Side-chain changes in a minibinder against a DinB-like protein

A tryptophan, followed along its helix by three closely spaced histidines, marks the site on the target, a DinB-like domain-containing protein from Planctomycetota. Other aromatic residues, several arginines and a loop with two glycines also belong to the site.

Target sequence: MRTPTSAIQVYQSQLVFARTKTLATLDELLKTDPTGRILGWRPGQGRAHFAWQILHVGITEELFATERLMARPAAFADLVPRFKGGSTPDEEIPEAELIRNVLSETRQHLFSALSTFNDDDLGVIPEPLRDRGWNLERVLQVLAWHEAHHQGQAHAALNLYKATHG

Starting minibinder, 65 residues: MTPLDVFLDYLFEEDEEIADFYDPDMKGLTPEEREAKRRQKRRERAQARFGDDPALAALYLSFYQ

Predicted complex (target, then binder):
Amino acid sequence: MRTPTSAIQVYQSQLVFARTKTLATLDELLKTDPTGRILGWRPGQGRAHFAWQILHVGITEELFATERLMARPAAFADLVPRFKGGSTPDEEIPEAELIRNVLSETRQHLFSALSTFNDDDLGVIPEPLRDRGWNLERVLQVLAWHEAHHQGQAHAALNLYKATHG
Amino acid sequence: MTPLDVFLDYLFEEDEEIADFYDPDMKGLTPEEREAKRRQKRRERAQARFGDDPALAALYLSFYQ
């Protein structure tokens, strides 16, 4: 008898799918400009460049996987202040390989954290999220949406780049 | 400044629910208070970025409702 897929597993599957789109966007950026300088391009004054958009996905995931779900320190302490929400994108543009490695590692940290929960925990509010009132299910919903949102912004910015650099 | 510039500014704006985690003005607010503060901040951004042209400021705000 096969066991039913858990709700946490459904969210994990969605996160895996969204990551394929994020990585495909990074691949297309490098096909568009093999020097990688496109990673520092901004679609407007004061707007985030591609590297920030993509690394921000991983750093946000890391903060949820560690500080917000587990009350533990995040990895990548030097990247967190540069790429967390609300940060100001700077001109130190990471290379694509670093971006890929961060995305992979933060995903590993998230799935490791999620492996300690089951569906009975979906309604539980972790202590670091008490002020927001977010339970585990809300965290999963936010993470699944957040990556797709930023991938969509990166996709739109790439289309603008191609239209203005063709 | 054109309507396309206003649309692009809105399009690339960080999501307000995620931005709230990092905004000290949002600490300790109820969900209703946060929504009221978001509306206030939208108006402040519209005025700061597009206030010289009321039609563009109104266009910016129209993207939120």
């Amino acid at each position: 008898m096969r066991t039913p897929t858990s709700a946490i597993q459904v969210y994990q599957s969605q996160l895996v799918f969204a990551r394929t789109k994020t990585l495909a966007t990074l691949d297309e950026l490098l096909k568009t400009d093999p020097t990688g300088r496109i990673l520092g391009w901004r679609p407007g004054q004061g707007r985030a460049h591609f590297a920030w958009q993509i690394l921000h996905v991983g750093i946000t995931e890391e903060l949820f996987a560690t500080e917000r779900l587990m009350a533990r320190p995040a990895a990548f302490a030097d990247l967190v202040p540069r790429f967390k929400g609300g940060s100001t994108p700077d001109e130190e543009i990471p290379e694509a390989e670093l971006i890929r490695n961060v995305l992979s590692e933060t995903r590993q940290h998230l799935f490791s954290a999620l492996s300690t929960f089951n569906d009975d925990d979906l309604g539980v509010i972790p202590e670091p999220l008490r002020d927001r009132g977010w339970n585990l299910e809300r965290v999963l919903q936010v993470l699944a949406w957040h990556e797709a949102h930023h991938q969509g912004q990166a996709h739109a910015a790439l289309n603008l780049y191609k239209a203005t650099h063709g | 400044m054109t309507p396309l510039d206003v649309f692009l500014d809105y399009l690339f704006e960080e999501d307000e629910e995620i931005a709230d985690f990092y905004d000290p003005d949002m600490k300790g607010l109820t969900p209703e208070e946060r929504e009221a503060k978001r509306r206030q901040k939208r108006r402040e951004r519209a005025q700061a970025r597009f206030g010289d042209d009321p039609a563009l400021a109104a266009l910016y705000l129209s993207f939120y409702q």

All structures and binding outcomes here are computational estimates, and none has been measured. Each round alters the best design so far, called the template, and is judged against it.

Round 1 introduces D15L and I18K, which together are expected to hurt binding. They remove an acid from a binder loop and put a positive charge in helix 2. Neither the starting design nor the variant can be placed reliably on the target, so contacts offer no explanation.

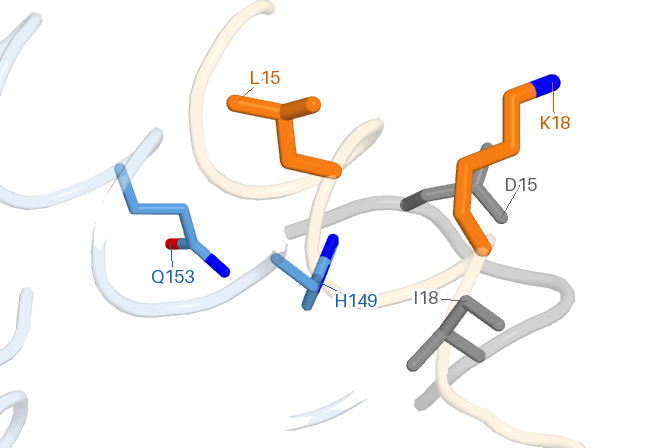
D15L and I18K near target His149 and Gln153, with old side chains in gray, new ones in orange and target residues in blue. The close-ups each come from a single predicted structure, whose polar contacts are dashed; the text goes by what most predictions agree on, which may be fewer bonds.

Round 2 introduces I18L and L59F, and the pair is expected to help. The binder now takes a defined position, with its Leu18 against target Trp134, Val142, Trp145 and His146. Leucine branches farther from the backbone than isoleucine and may fit this largely hydrophobic pocket better. Phe59, in binder helix 4, makes no lasting target contact, although the two effects cannot be separated. Both changes enter the template.

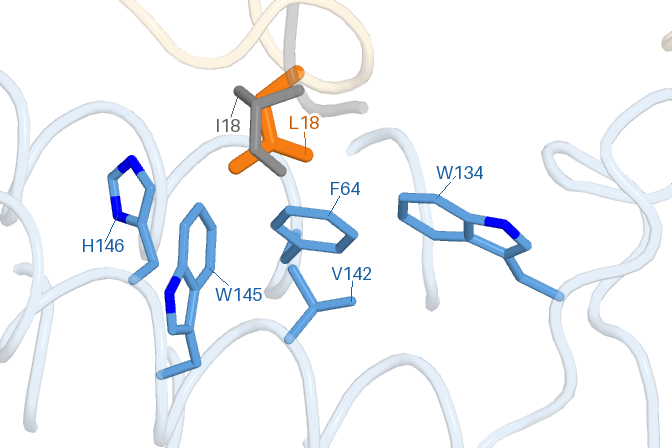
I18L with target Phe64, Trp134, Val142, Trp145 and His146.

In round 3, L18F and R49G are predicted to hurt. Removing binder Arg49 takes a positive charge away from target Arg47, yet the binder no longer docks convincingly. Phenylalanine may be too bulky for the pocket, or glycine may loosen helix 3.

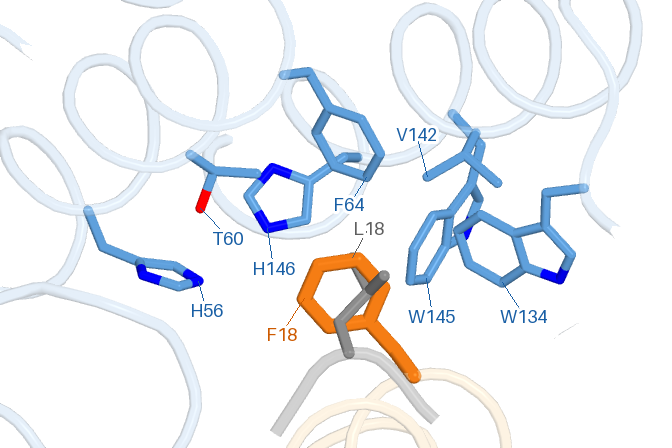
L18F with target residues including Phe64, Trp134, Val142 and Trp145.

Combining D15L with L18F in round 4 is expected to hurt badly. Binder Asp15 and Leu18 both rest against target Trp145 in the template, and the variant has no dependable placement. This again suggests a size limit at position 18, but neither change is tested alone.

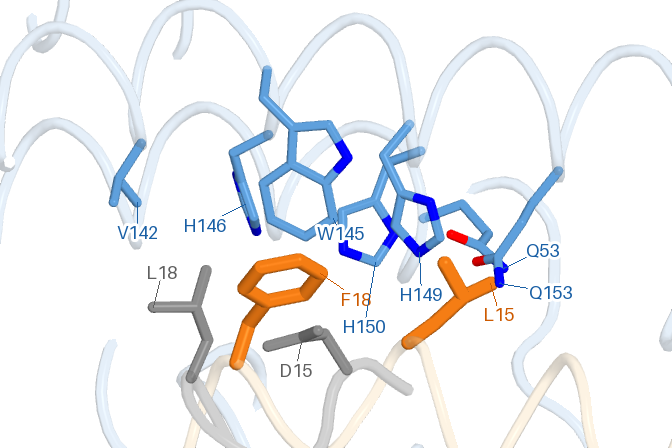
D15L and L18F near target Val142, Trp145, His146 and His149.

Round 5 makes Y22M, which is predicted to hurt greatly. Tyr22, in the binder loop after helix 2, lies against target Leu63 and Lys84, whereas with methionine no clear complex emerges. A flexible, nonpolar chain may be a poor match for this partly charged edge of the site.

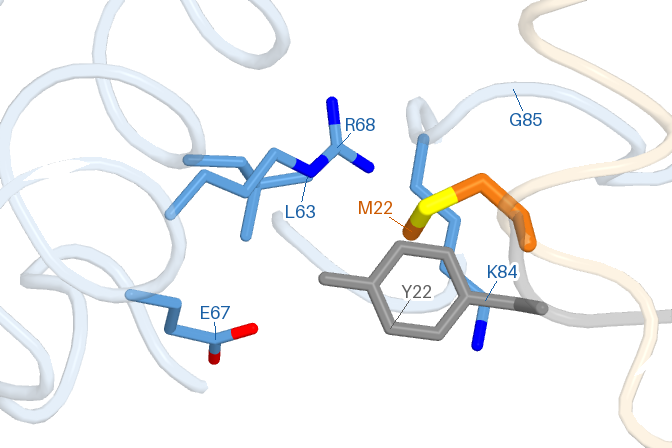
Y22M beside target Leu63, Glu67, Arg68 and Lys84.

E13D and E17N, in round 6, are expected to hurt severely. In the template, binder Glu13 forms a salt bridge with target Arg47, and binder Glu17 leans on target Trp134. They also make backbone hydrogen bonds to target Gln153 and Arg132, respectively. Both replacements are one carbon shorter, and lost reach could explain why the variant finds no settled position.

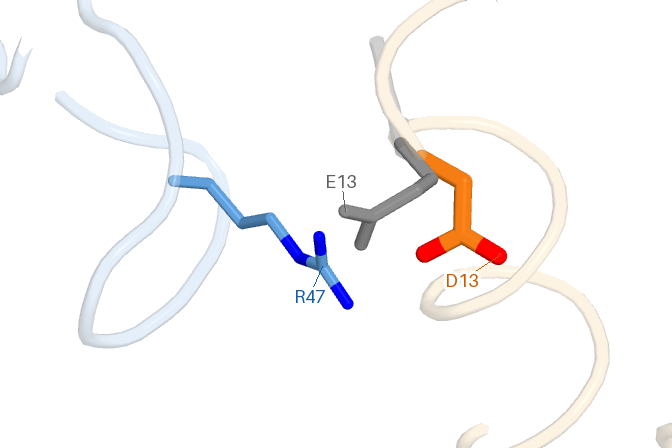
E13D beside target Arg47.

Round 7 pairs L11M with F50Y and is expected to make little difference. Residue 11, in binder helix 1, keeps its backbone hydrogen bond to target Gln153, while residue 50, in helix 3, has no persistent target contact in either form. Target Arg47 trades bonds with binder Phe12 and Glu13 for contacts with Asp5 and Leu8, and no longer lies near binder Arg49. The template stays as it is.

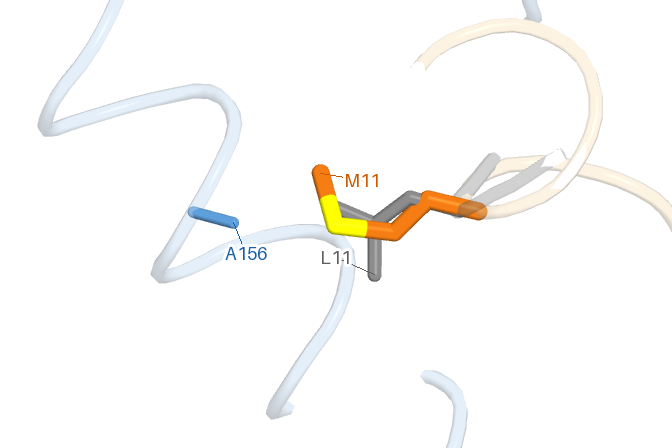
L11M beside target Ala156.

In round 8, D9E and F12Q are predicted to hurt a great deal. Both lie in binder helix 1, where Asp9 forms a salt bridge with target Arg47 and Phe12 covers target Pro43, Gln153, Ala156 and Ala157. The variant cannot be docked with confidence. Polar glutamine probably suits that mostly nonpolar patch poorly, though the longer acid may also contribute.

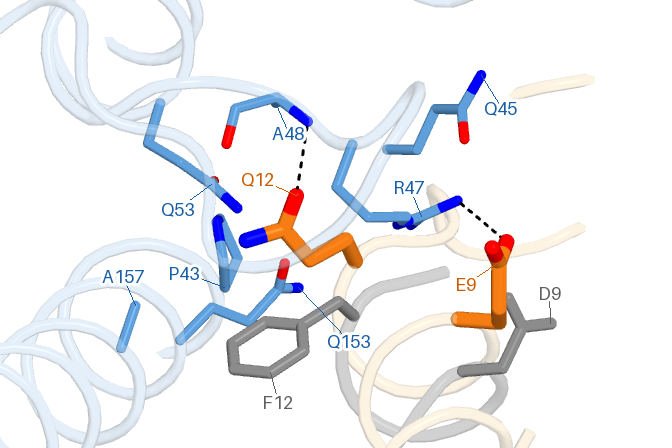
D9E and F12Q near target Pro43, Arg47, Gln153 and Ala157.

Round 9 brings A19L and F21Y, which are expected to hurt. Residue 19, in binder helix 2, only grazes target Gly85 and Gly86 with either side chain. Binder Phe21, in the following loop, nestles among target Arg68, Leu129, Arg132 and Trp134. Tyrosine loses the tryptophan contact, perhaps because its hydroxyl displaces the ring.

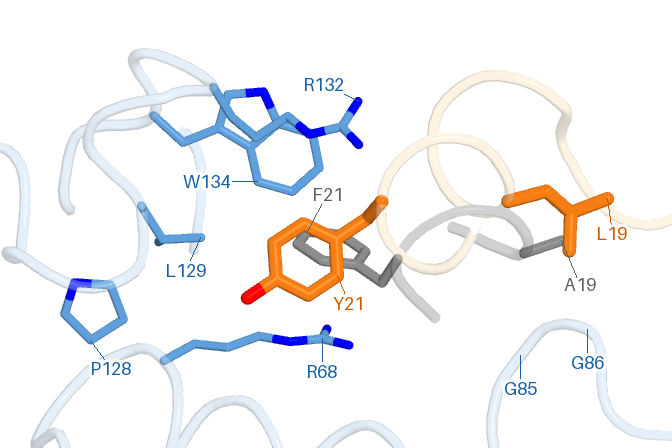
A19L and F21Y near target Arg68, Gly85, Gly86, Leu129, Arg132 and Trp134.

F21Y alone, in round 10, is predicted to hurt sharply. The ring's seat between target Leu129, Trp134 and the two arginines gives way to an uncertain placement of the whole binder, which suggests that the hydroxyl is poorly tolerated. The contacts do not explain why the loss is milder alongside A19L.

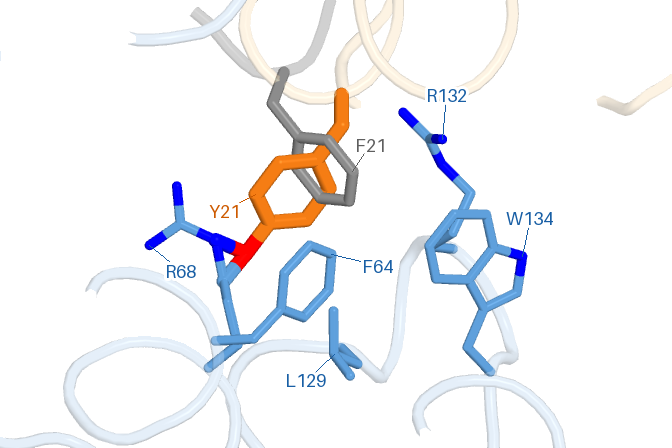
F21Y with target Phe64, Arg68, Leu129, Arg132 and Trp134.

Round 11 makes E14H, expected to leave binding about the same. Glu14, in the binder's first loop, touches target Gly85 and hydrogen-bonds to the backbone of Gly86. Histidine instead bonds to the backbone of target Ala48 and lies against Trp52 and Pro89. The binder shifts, bringing its Leu8 onto target Leu160 but losing its Glu13 salt bridge and Asp15 packing, among other exchanges. Gains and losses seem to cancel, and the change is not kept.

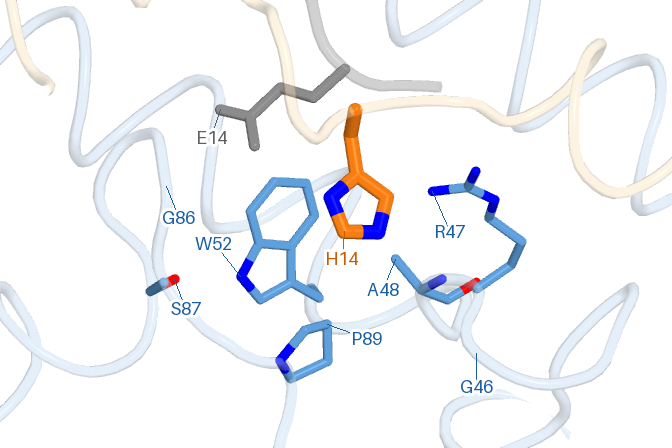
E14H near target Ala48, Trp52, Gly86 and Pro89.

Round 12 makes Y22D, which is expected to help greatly. Binder residue 22 gives up its packing against target Leu63 and Lys84 and forms a salt bridge with target Arg68. Given the result with methionine, the gain probably comes from charge pairing rather than from simply removing the ring. Asp22 joins the template.

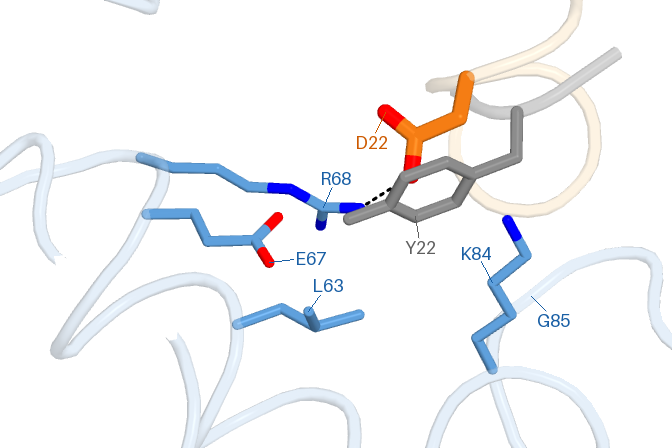
Y22D beside target Leu63, Glu67, Arg68 and Lys84.

R43A and E44A, in round 13, are predicted to be neutral. Both positions lie in binder helix 3 and make no consistent contact with the target before or after. Neither change is carried forward.

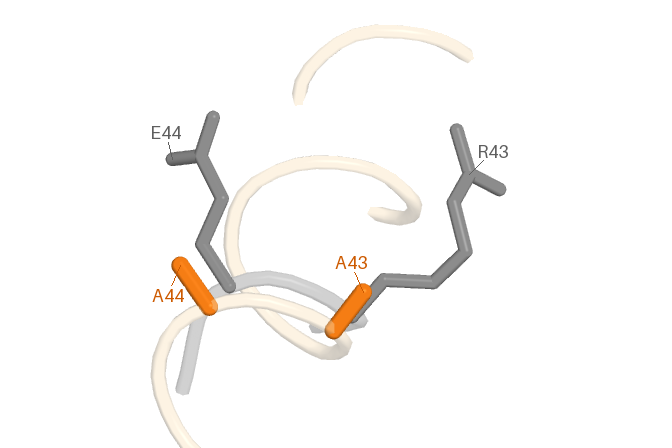
R43A and E44A, with no target residue close enough to draw.

In round 14, F12W is expected to hurt. Tryptophan covers the same target patch as phenylalanine, but packing replaces the backbone hydrogen bond to target Arg47, and binder Glu13 loses its backbone bond to target Gln153. The larger ring may push the adjoining main chain out of place.

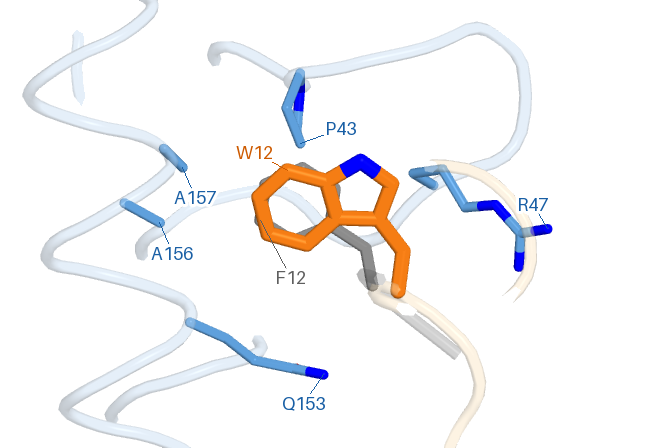
F12W with target Pro43, Arg47, Gln153, Ala156 and Ala157.

Round 15 combines E14D with F21L and is predicted to hurt substantially. Binder Asp14 stays against target Trp52 but leaves Gly85 and Gly86 for a hydrogen bond to target His150. Binder Leu21 loses the ring's contacts with target Phe64 and Leu129, along with a backbone bond to Arg132. Binder Asp20 also loses its salt bridge and backbone bond to that arginine, and a new contact between binder Asp22 and target Lys84 evidently does not compensate.

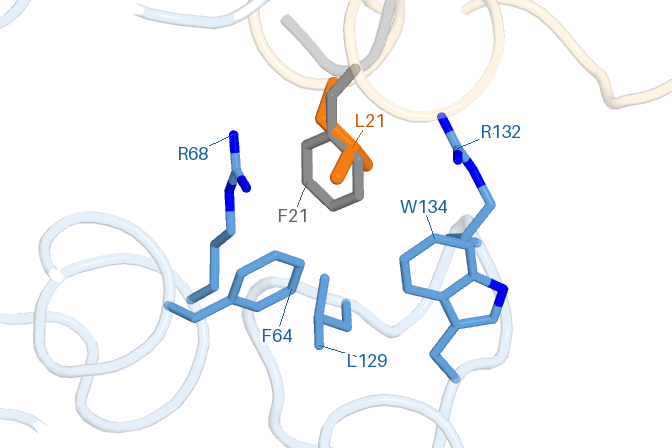
F21L with target Phe64, Arg68, Leu129, Arg132 and Trp134.

On its own, in round 16, F21L is expected to hurt. Leucine still reaches target Arg68 and Arg132 but not Phe64, Leu129 or Trp134, and the backbone bond to Arg132 disappears. It seems too small to span this pocket. The milder loss than in round 15 suggests that E14D adds harm there.

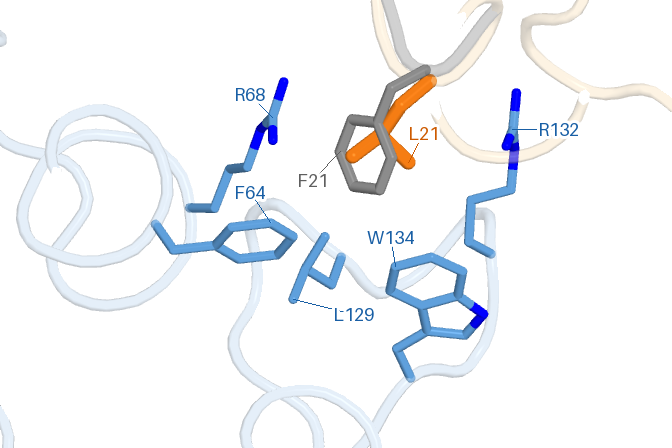
F21L among target Phe64, Arg68, Leu129, Arg132 and Trp134.

Round 17 tests R43A alone, with no appreciable effect expected. Neither side chain engages the target steadily from helix 3, and the template keeps its arginine.

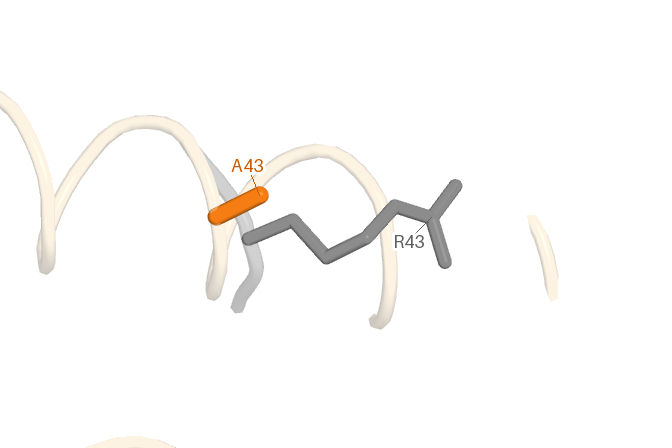
R43A, with no target residue near enough to show.

E13Q and E17D, in round 18, are predicted to hurt. The backbone bonds at both positions survive, but neutral Gln13 on the binder loses the salt bridge to target Arg47, and its shorter Asp17 no longer touches target Trp134. Either loss could be responsible.

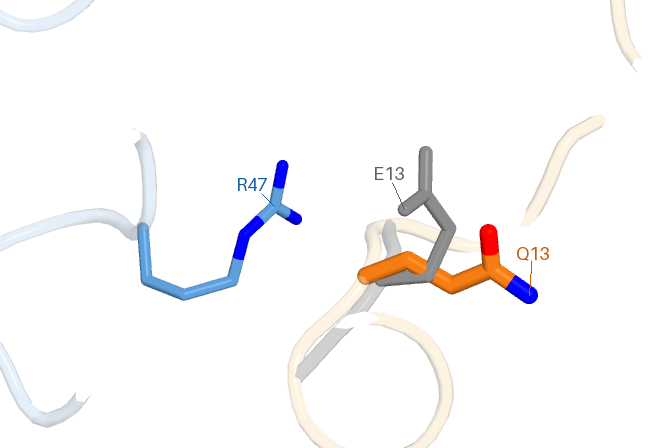
E13Q beside target Arg47.

Round 19 combines R43A with F50Y, and together they are expected to help. Neither helix 3 position holds a contact with the target, but the surroundings of target Arg47 rearrange. It gains a backbone bond with binder Asp5, loses its bonds with binder Phe12 and Glu13, and is no longer close to binder Arg49. Reduced repulsion may contribute, although a similar rearrangement brings no gain in round 7, so the contacts do not fully explain the result. Both changes are kept.

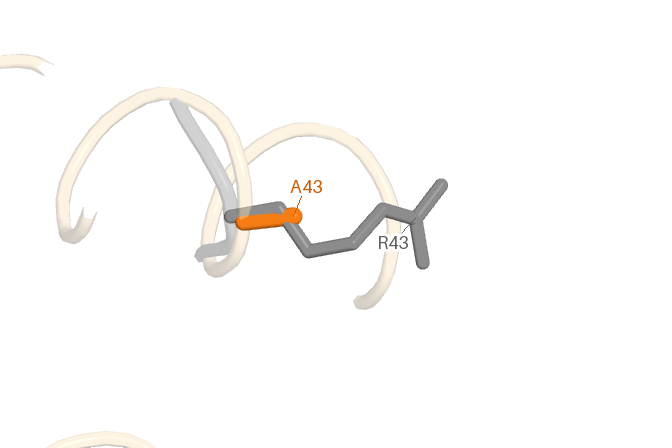
R43A, with no target residue close enough to appear.

The best design overall carries I18L, Y22D, R43A, F50Y and L59F. Its interface is modelled with confidence, and it is predicted to bind far better than the starting design.

Final sequence: MTPLDVFLDYLFEEDEELADFDDPDMKGLTPEEREAKRRQKRAERAQARYGDDPALAAFYLSFYQ

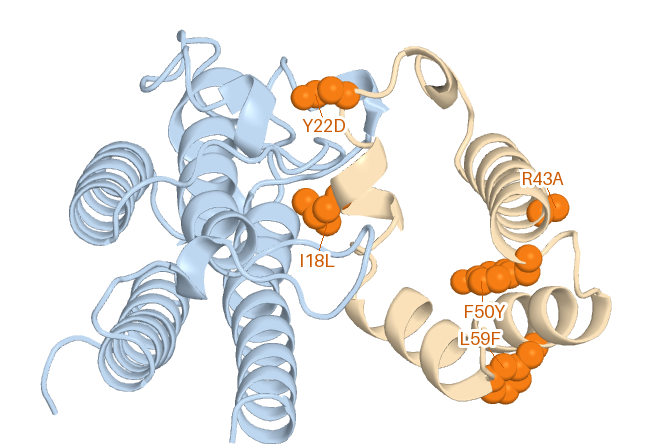
The final complex, with the target in pale blue, the binder in pale orange and side chains that differ from the start as orange spheres.

For this target, the predictions favor three closely fitted hydrophobic side chains on the binder. Phe12 covers the target patch around Pro43, Ala156 and Ala157, Leu18 sits against target Trp134, Val142 and Trp145, and Phe21 spans target Phe64, Leu129 and Trp134. Around them, acids meet the target's arginines, with binder Asp9, Asp20 and Asp22 pairing with Arg47, Arg132 and Arg68, respectively. Aspartate at position 22 has the clearest support of any single change. Glutamate suits binder positions 14 and 17, where it reaches the target's glycine loop and Trp134, although histidine does about as well at 14.

The predictions disfavor tryptophan at binder position 12, tyrosine or leucine at 21, and methionine at 22. On the weaker evidence of paired changes, they also argue against glutamine at 12, leucine at 15, lysine or phenylalanine at 18, and shorter or uncharged versions of the glutamates at 13 and 17.